# Recognizing an acidic surface on a HAD-IA family hydrolase

A surface rich in carboxylates is comfortable in water, and a binder must repay the cost of every polar group it covers. This site on a HAD-IA family hydrolase from Eubacteriales Family XIII. Incertae Sedis poses that problem, mixing acidic side chains with exposed backbone and some basic and nonpolar residues.

Target: MKKKHIIFDFDGTIFDSNRVIVASWQEVFRHYTGKEGRVEDIYHTFGETIRYTVKKFFPQANVDEAVQIYRNYQQAHYDGMVGLFDGTREMMDRMVEGGHTLSVVTSRTKVTTLNYMKELGIRDYFDVLITCDDTDKHKPDPTPLRMALEELSAKPEDAIMLGDTKFDIGCCNNAGVDSILVGWSHDIDENELKELGFRPTYRVETPADVLKLI

Starting minibinder, 66 residues: RKLTEQEIEVLAKAYKILIRIAENKIERARSGEYNKSPYARENFRENFEHLISLLERLREILKKAS

Backbone model:
């Protein structure tokens, strides 16, 4: 066993929510501007908290109102748009069978994260769940990952994190934790990673390939 | 109501995974890992109690189906 503790981002890593997240932001854009936002601008926000992204896109808007529009749209339209990425449940089963702990560090809120975990039947896989509600310091700041490590009683070298965004990779770099950039979710801006000095430890194309690294 | 063979198979697989999760937690507890911080100790207690309750419920469901 190379890594005892496996840590996941949720959205875009194990939870396939990319389509509904884009659609939810386009609804917020329609509300405030009368037009949909550019999809590429929305992709650059993946991994941010909802509140941070609202303040960035709509600095004059009431943040609570915008967050509610986002959440209401997602709640009303998620059916048929979300699920687990193919192969991730088998990957998690193999990790459990291998004696690993599984945990989540996400920029999503606790309530919605738990609701989706329960609906997907994956809540019990995870020993630790750190959400945007647990700290004011968000990825790529190492704080949420360090909080997870403390709850696990784990050293950084005994953990590895899977993520799909620059925020995940930067968080790992800043915490001294090995990172896996997953290739099954969405394209990532490699030039931006270089500019930020964020370096993934590994890149994988499928969930099955993760099992070789742990 | 009667469970289909497919439903029984799904529940039996879930039961096996939850048992393995419980075994992993016991192994960590025996090594003293959960005693290294108050957060780890409390997290273990809450998760383990929930897991045992869930296993008991699943065992009863599978027992009635057999």
């Amino acid at each position: 066993m190379k890594k005892k503790h496996i840590i996941f981002d949720f959205d875009g890593t194990i939870f396939d929510s990319n389509r509904v997240i884009v659609a939810s932001w386009q609804e917020v854009f329609r509300h405030y501007t009368g037009k949909e936002g550019r999809v590429e601008d929305i992709y650059h926000t993946f991994g941010e908290t909802i509140r941070y992204t609202v303040k960035k896109f709509f600095p004059q808007a009431n943040v609570d109102e915008a967050v509610q529009i986002y959440r209401n749209y997602q709640q009303a339209h998620y059916d048929g748009m979300v699920g687990l990425f193919d192969g991730t449940r088998e990957m998690m089963d193999r990790m459990v069978e291998g004696g690993h702990t599984l945990s989540v560090v996400t920029s999503r809120t606790k309530v919605t994260t738990l609701n989706y975990m329960k609906e997907l039947g994956i809540r019990d896989y995870f020993d630790v769940l750190i959400t945007c509600d647990d700290t004011d310091k968000h990825k790529p700041d190492p704080t949420p990952l360090r909080m997870a490590l403390e709850e696990l009683s784990a050293k950084p070298e005994d953990a590895i994190m899977l993520g799909d965004t620059k925020f995940d990779i930067g968080c790992c770099n800043n915490a001294g934790v090995d990172s896996i950039l997953v290739g099954w979710s969405h394209d990532i801006d490699e030039n931006e990673l270089k500019e930020l000095g964020f370096r993934p430890t590994y890149r994988v194309e499928t969930p099955a390939d993760v099992l070789k690294l742990i | 109501r009667k469970l289909t063979e497919q439903e029984i198979e799904v529940l039996a697989k879930a039961y096996k995974i939850l048992i393995r999760i419980a075994e992993n937690k016991i192994e960590r507890a025996r090594s003293g890992e959960y005693n290294k911080s108050p957060y780890a100790r409390e997290n273990f207690r809450e998760n383990f109690e929930h897991l045992i309750s869930l296993l008991e419920r699943l065992r009863e469901i599978l027992k009635k189906a057999s």

All structures and effects on binding here come from a prediction model, so they are plausible estimates rather than measurements. Each design makes replacements in the incumbent, the best binder so far.

## 1. Leu18 to Asn

Leu18, in the binder's first helix, rests against target Asp124. With Asn, the design ranks far worse. The model cannot place it confidently; perhaps the amide loses nonpolar packing or weakens the helix.

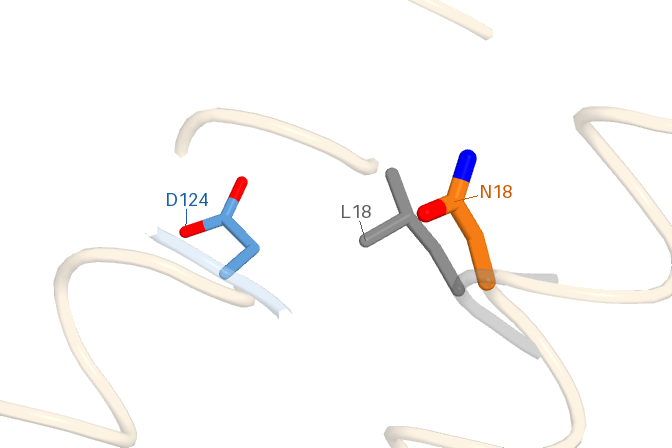
Leu18 to Asn beside target Asp124, with the old side chain gray, the new one orange and target residues blue. Here and below, any dashes link polar atoms that lie close in one sampled model; only those that persist from model to model count as bonds in the text.

## 2. Lys25 to Asn

Further along that helix, Lys25 forms a salt bridge with target Asp127. Asn is predicted to destabilize the complex greatly. No reliable arrangement emerges, plausibly because a short, neutral amide cannot sustain the ion pair.

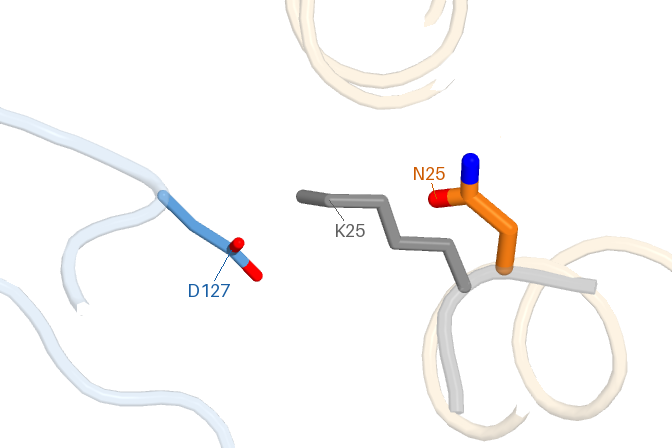
Lys25 to Asn, laid onto the incumbent's pose, with target Asp127.

## 3. Glu33 to Asp

Glu33, in the binder's loop, hydrogen-bonds through its backbone to target Ser153. The Asp design ranks worse, and its placement is uncertain. Since charge is conserved, side-chain length or loop conformation may be responsible.

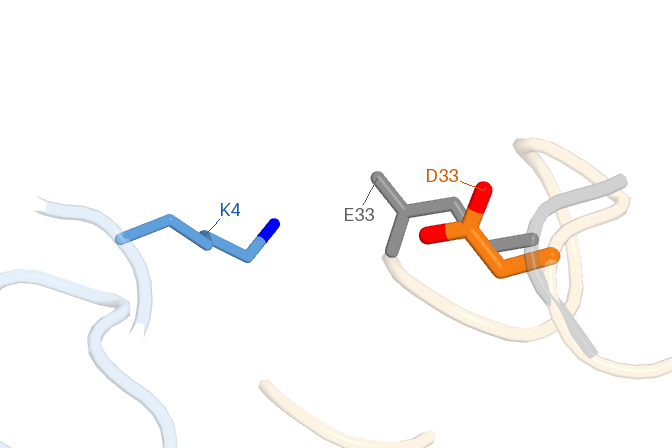
Glu33 to Asp, overlaid on the incumbent's pose, near target Lys4.

## 4. Ile21 to His

Ile21 of the first helix lies against target Val96 and Tyr125. By the model, the His design is much less likely to bind. It finds no dependable position, suggesting that a polar ring suits this nonpolar patch poorly.

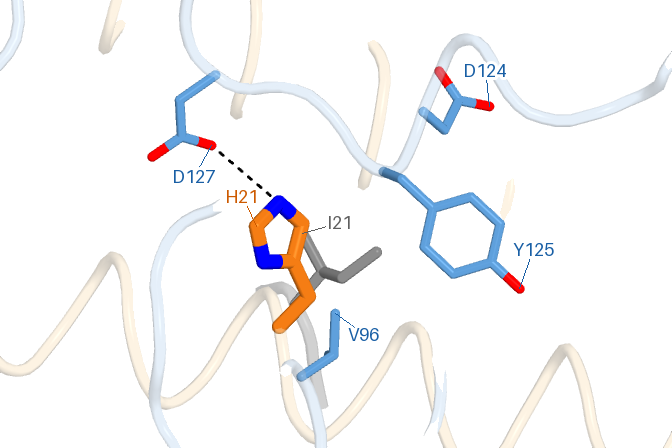
Ile21 to His among target Val96, Asp124, Tyr125 and Asp127.

## 5. Tyr34 to Ala

Tyr34, in the loop, only grazes target Asp127. Ala underperforms badly in silico, leaving the complex unresolved. So faint a contact does not explain the loss; the ring may support the binder's own loop.

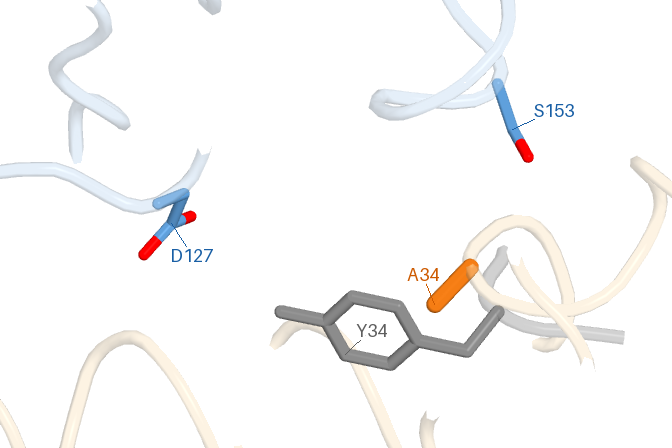
Tyr34 to Ala, superposed on the incumbent's pose, with target Asp127 and Ser153.

## 6. Ile21 to Trp

Trp replaces Ile21 at its contact with target Val96 and Tyr125. The modelled interaction gets much weaker, with no trustworthy geometry. Together with His, this suggests that the position needs a compact aliphatic shape.

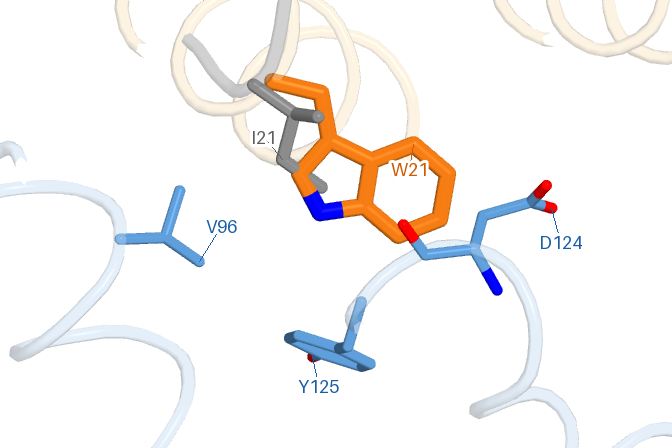
Ile21 to Trp, laid onto the incumbent's pose, with target Val96, Asp124 and Tyr125.

## 7. Glu33 to Lys

This replacement reverses the charge of Glu33, whose backbone bonds to target Ser153. The design ranks about the same and is not kept. Lys preserves that bond and leans on Ser153, while binder His50 gains contact with target Arg123. Length apparently matters more than charge here.

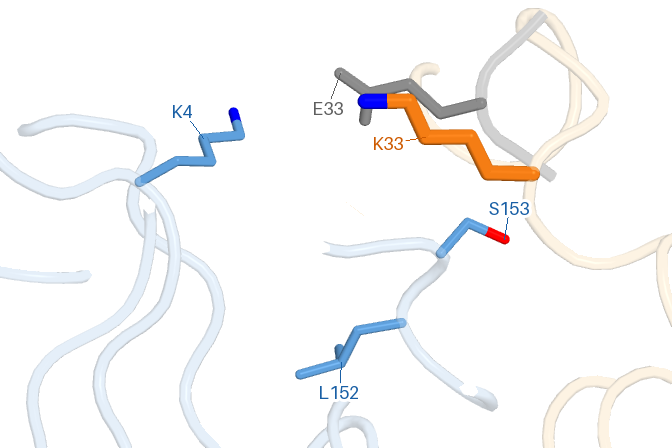
Glu33 to Lys near target Lys4, Leu152 and Ser153.

## 8. Ile17 to Tyr

Ile17, in the first helix, nestles among target Asp93, Glu97 and Tyr125. The Tyr design ranks far worse. Its docking is uncertain, possibly because the long ring crowds these neighbours.

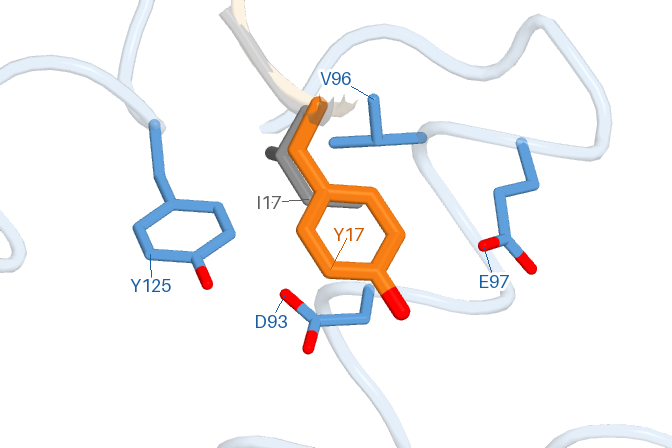
Ile17 to Tyr, overlaid on the incumbent's pose, with target Asp93, Val96, Glu97 and Tyr125.

## 9. Tyr34 to Asn

Asn replaces the loop tyrosine that brushes target Asp127. Binding becomes much less likely by the model, which settles on no convincing complex. A small polar group does not rescue what Ala loses, again implicating the ring.

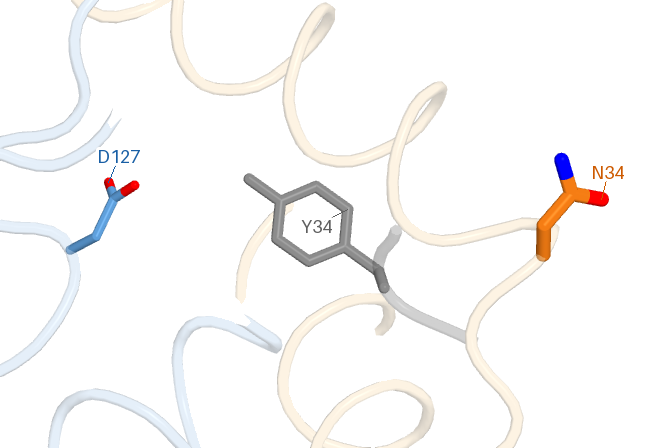
Tyr34 to Asn, superposed on the incumbent's pose, beside target Asp127.

## 10. Tyr39 to Arg

Tyr39, in the second helix, rests on target Glu151. Arg is predicted to stabilize the complex, and this design becomes the incumbent. It keeps that contact and forms salt bridges with target Asp134 and Glu151, so charge complementarity probably supplies the gain.

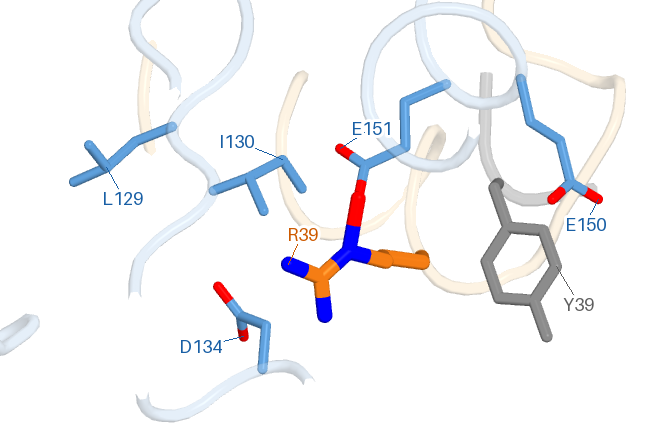
Tyr39 to Arg with target Leu129, Ile130, Asp134, Glu150 and Glu151.

## 11. Ile17 to Val

Val removes one carbon from Ile17, which touches target Asp93, Glu97 and Tyr125. The design underperforms severely in silico and cannot be placed reliably. With Tyr also disfavored, a close steric fit seems necessary, though valine's lower helix propensity may contribute.

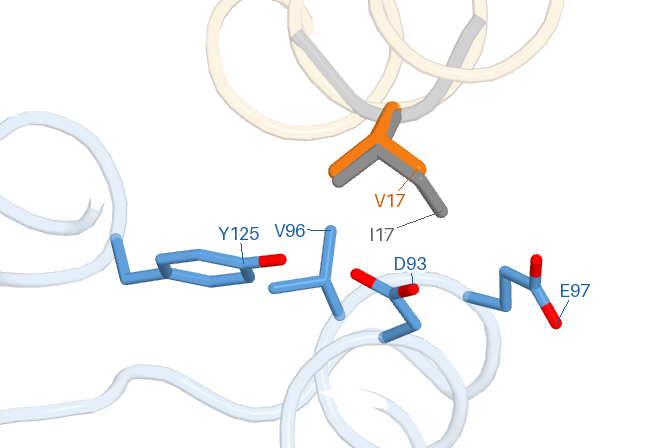
Ile17 to Val among target Asp93, Val96, Glu97 and Tyr125.

## 12. Lys25 to Arg

Lys25 pairs with target Asp127. With Arg, the modelled interaction gets stronger, and the replacement is kept. The salt bridge persists, joined by hydrogen bonds to the backbone of target Asp124 and Phe126. Guanidinium's multiple donors likely let it serve all three partners.

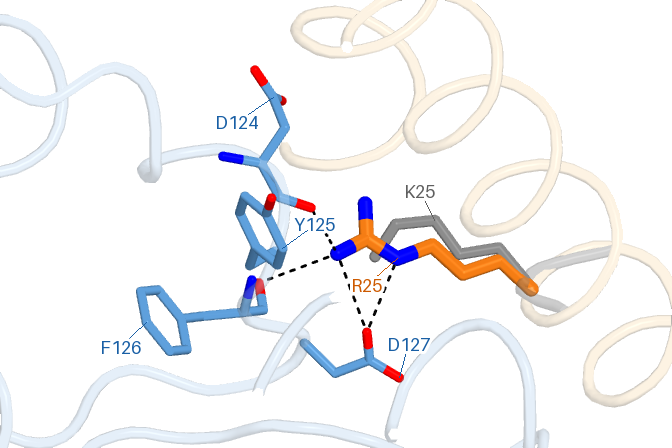
Lys25 to Arg beside target Asp124, Tyr125, Phe126 and Asp127.

## 13. Ile21 to Phe, Asn24 to Arg, Arg25 to Asn, Leu51 to Lys

In the first helix, Ile21 contacts target Val96 and Tyr125, Asn24 bonds to the Val96 backbone, and Arg25 engages target Asp124, Phe126 and Asp127. Leu51, in the second, touches Asp124. The combination ranks far worse and yields no credible complex. Losing Ile21 and the cation at 25 are plausible causes, but neither is isolated.

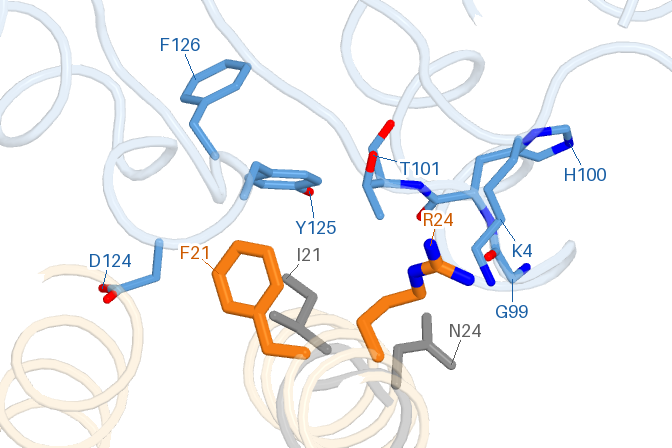
Asn24 to Arg and Ile21 to Phe, laid onto the incumbent's pose, with target residues including His100, Thr101 and Tyr125.

## 14. Arg20 to Tyr, Glu33 to Phe, His50 to Lys, Leu54 to Tyr

Arg20, in the first helix, lies across target Val96 and Glu97, bonding to the latter's backbone; Glu33 bonds to target Ser153. In the second helix, His50 touches target Arg123 and bonds to target Asp124, which Leu54 skims. Together the replacements are predicted to destabilize the complex greatly. Its geometry is uncertain, and blame cannot be apportioned.

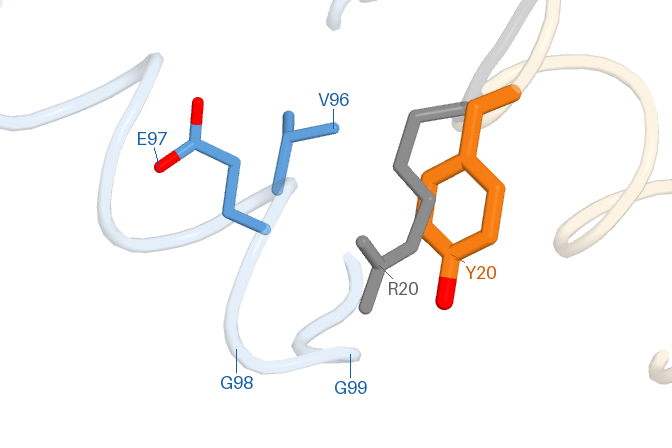
Arg20 to Tyr, overlaid on the incumbent's pose, with target Val96, Glu97, Gly98 and Gly99.

## 15. Asn35 to Ser

Asn35, in the loop, has no consistent target partner. Ser outperforms it in silico and is carried forward. It sits against target Glu150 and Glu151, hydrogen-bonds to Glu150, and uses its backbone to bond with the Glu151 backbone and target Ser153. Binder Glu33 and Lys36 release Ser153, while Arg25 and Tyr34 settle against target Asp127, and Ala40 against Glu151. The smaller residue may let the loop seat more closely.

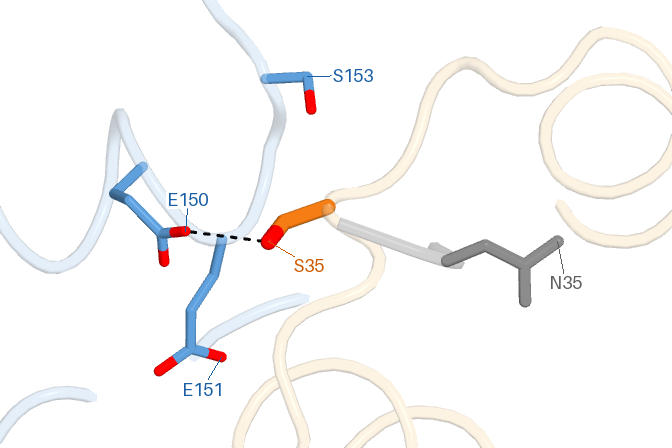
Asn35 to Ser, with the old binder laid onto the new pose, beside target Glu150, Glu151 and Ser153.

## 16. Arg20 to His

Arg20 covers target Val96 and Glu97 and bonds to the Glu97 backbone. With His, the modelled interaction gets much weaker. Of those contacts, only packing against Glu97 survives, probably because His lacks the reach. Adjustments elsewhere, including a bond from binder Asn47 to the target Phe126 backbone, evidently do not compensate.

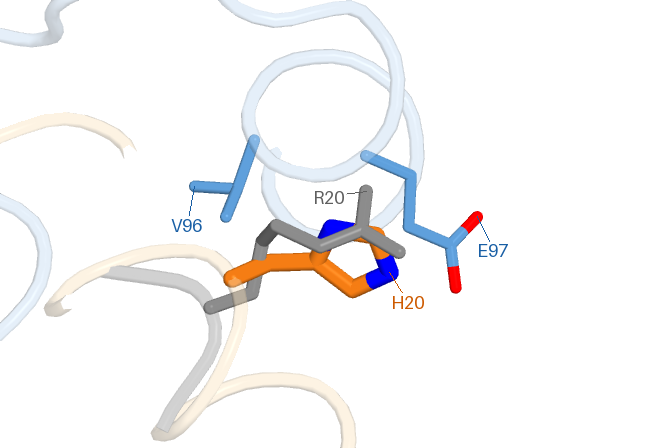
Arg20 to His beside target Val96 and Glu97.

## 17. Arg25 to Asn

Arg25 pairs with target Asp127 and bonds to the backbone of target Asp124 and Phe126. The Asn design is far less likely to bind, by the model, and has no assured placement. As in design 2, reach and positive charge appear important.

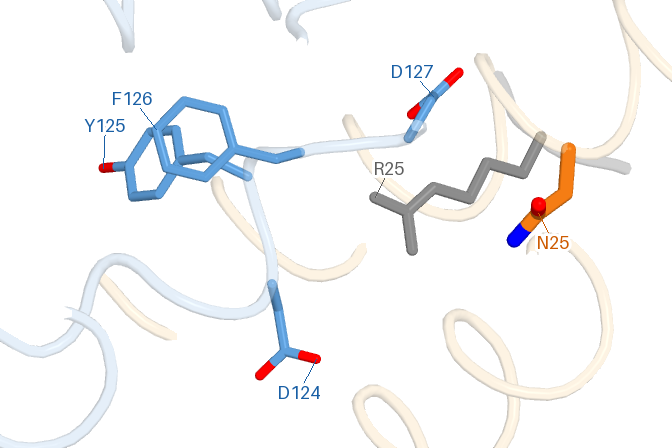
Arg25 to Asn, superposed on the incumbent's pose, with target Asp124, Tyr125, Phe126 and Asp127.

## 18. Ala14 to Phe, Arg20 to Ile, Asn24 to Arg, Leu55 to Ile

Ala14 in the first helix and Leu55 in the second make no lasting target contact. Arg20 lies on target Val96 and Glu97, and Asn24 bonds to the Val96 backbone. The design ranks better and becomes the incumbent.

Phe14 meets target Tyr125, Ile20 retains only Val96, and Ile55 remains unengaged. Arg24 lies along target His100 and Thr101, bonds to the His100 backbone and forms a salt bridge with target Asp127. Binder Tyr34 and Arg39 add packing against target Leu152 and Asp134, respectively, although binder Lys13 approaches the like-charged target Arg94. Wider nonpolar coverage and another ion pair may explain the gain, but no single replacement can be credited.

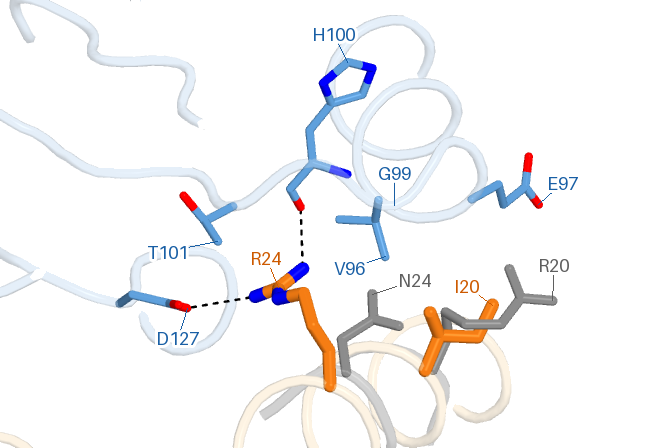
Asn24 to Arg and Arg20 to Ile with target Val96, Glu97, Gly99, His100, Thr101 and Asp127.

## What the target asks of a binder

Design 18 is the best overall and ranks far better than the start, carrying Phe14, Ile20, Arg24, Arg25, Ser35, Arg39 and Ile55.

Final sequence: RKLTEQEIEVLAKFYKILIIIAERRIERARSGEYSKSPRARENFRENFEHLISLIERLREILKKAS

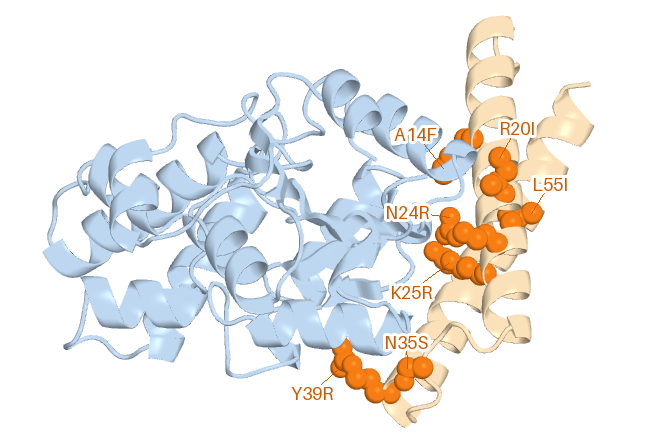
The final complex, with the target pale blue, the binder pale orange and side chains that differ from the start as orange spheres.

The predictions favor closely fitted isoleucines at binder positions 17 and 21 over target Val96 and Tyr125, flanked in the best design by Phe14 and Ile20. They also favor long cations with several partners: Arg25 at target Asp127 and nearby backbone, and Arg39 between target Asp134 and Glu151. Arg24 fits this pattern, though its support comes only from a combination. In the binder's loop, they prefer Tyr34 and a small hydrogen-bonding Ser35 facing target Glu150.

The predictions discourage rings at 17 or 21, Val at 17, His at 20, Asn at 18 or 25, Asp at 33, and small residues at 34, where even a lightly touching side chain proves hard to replace in silico.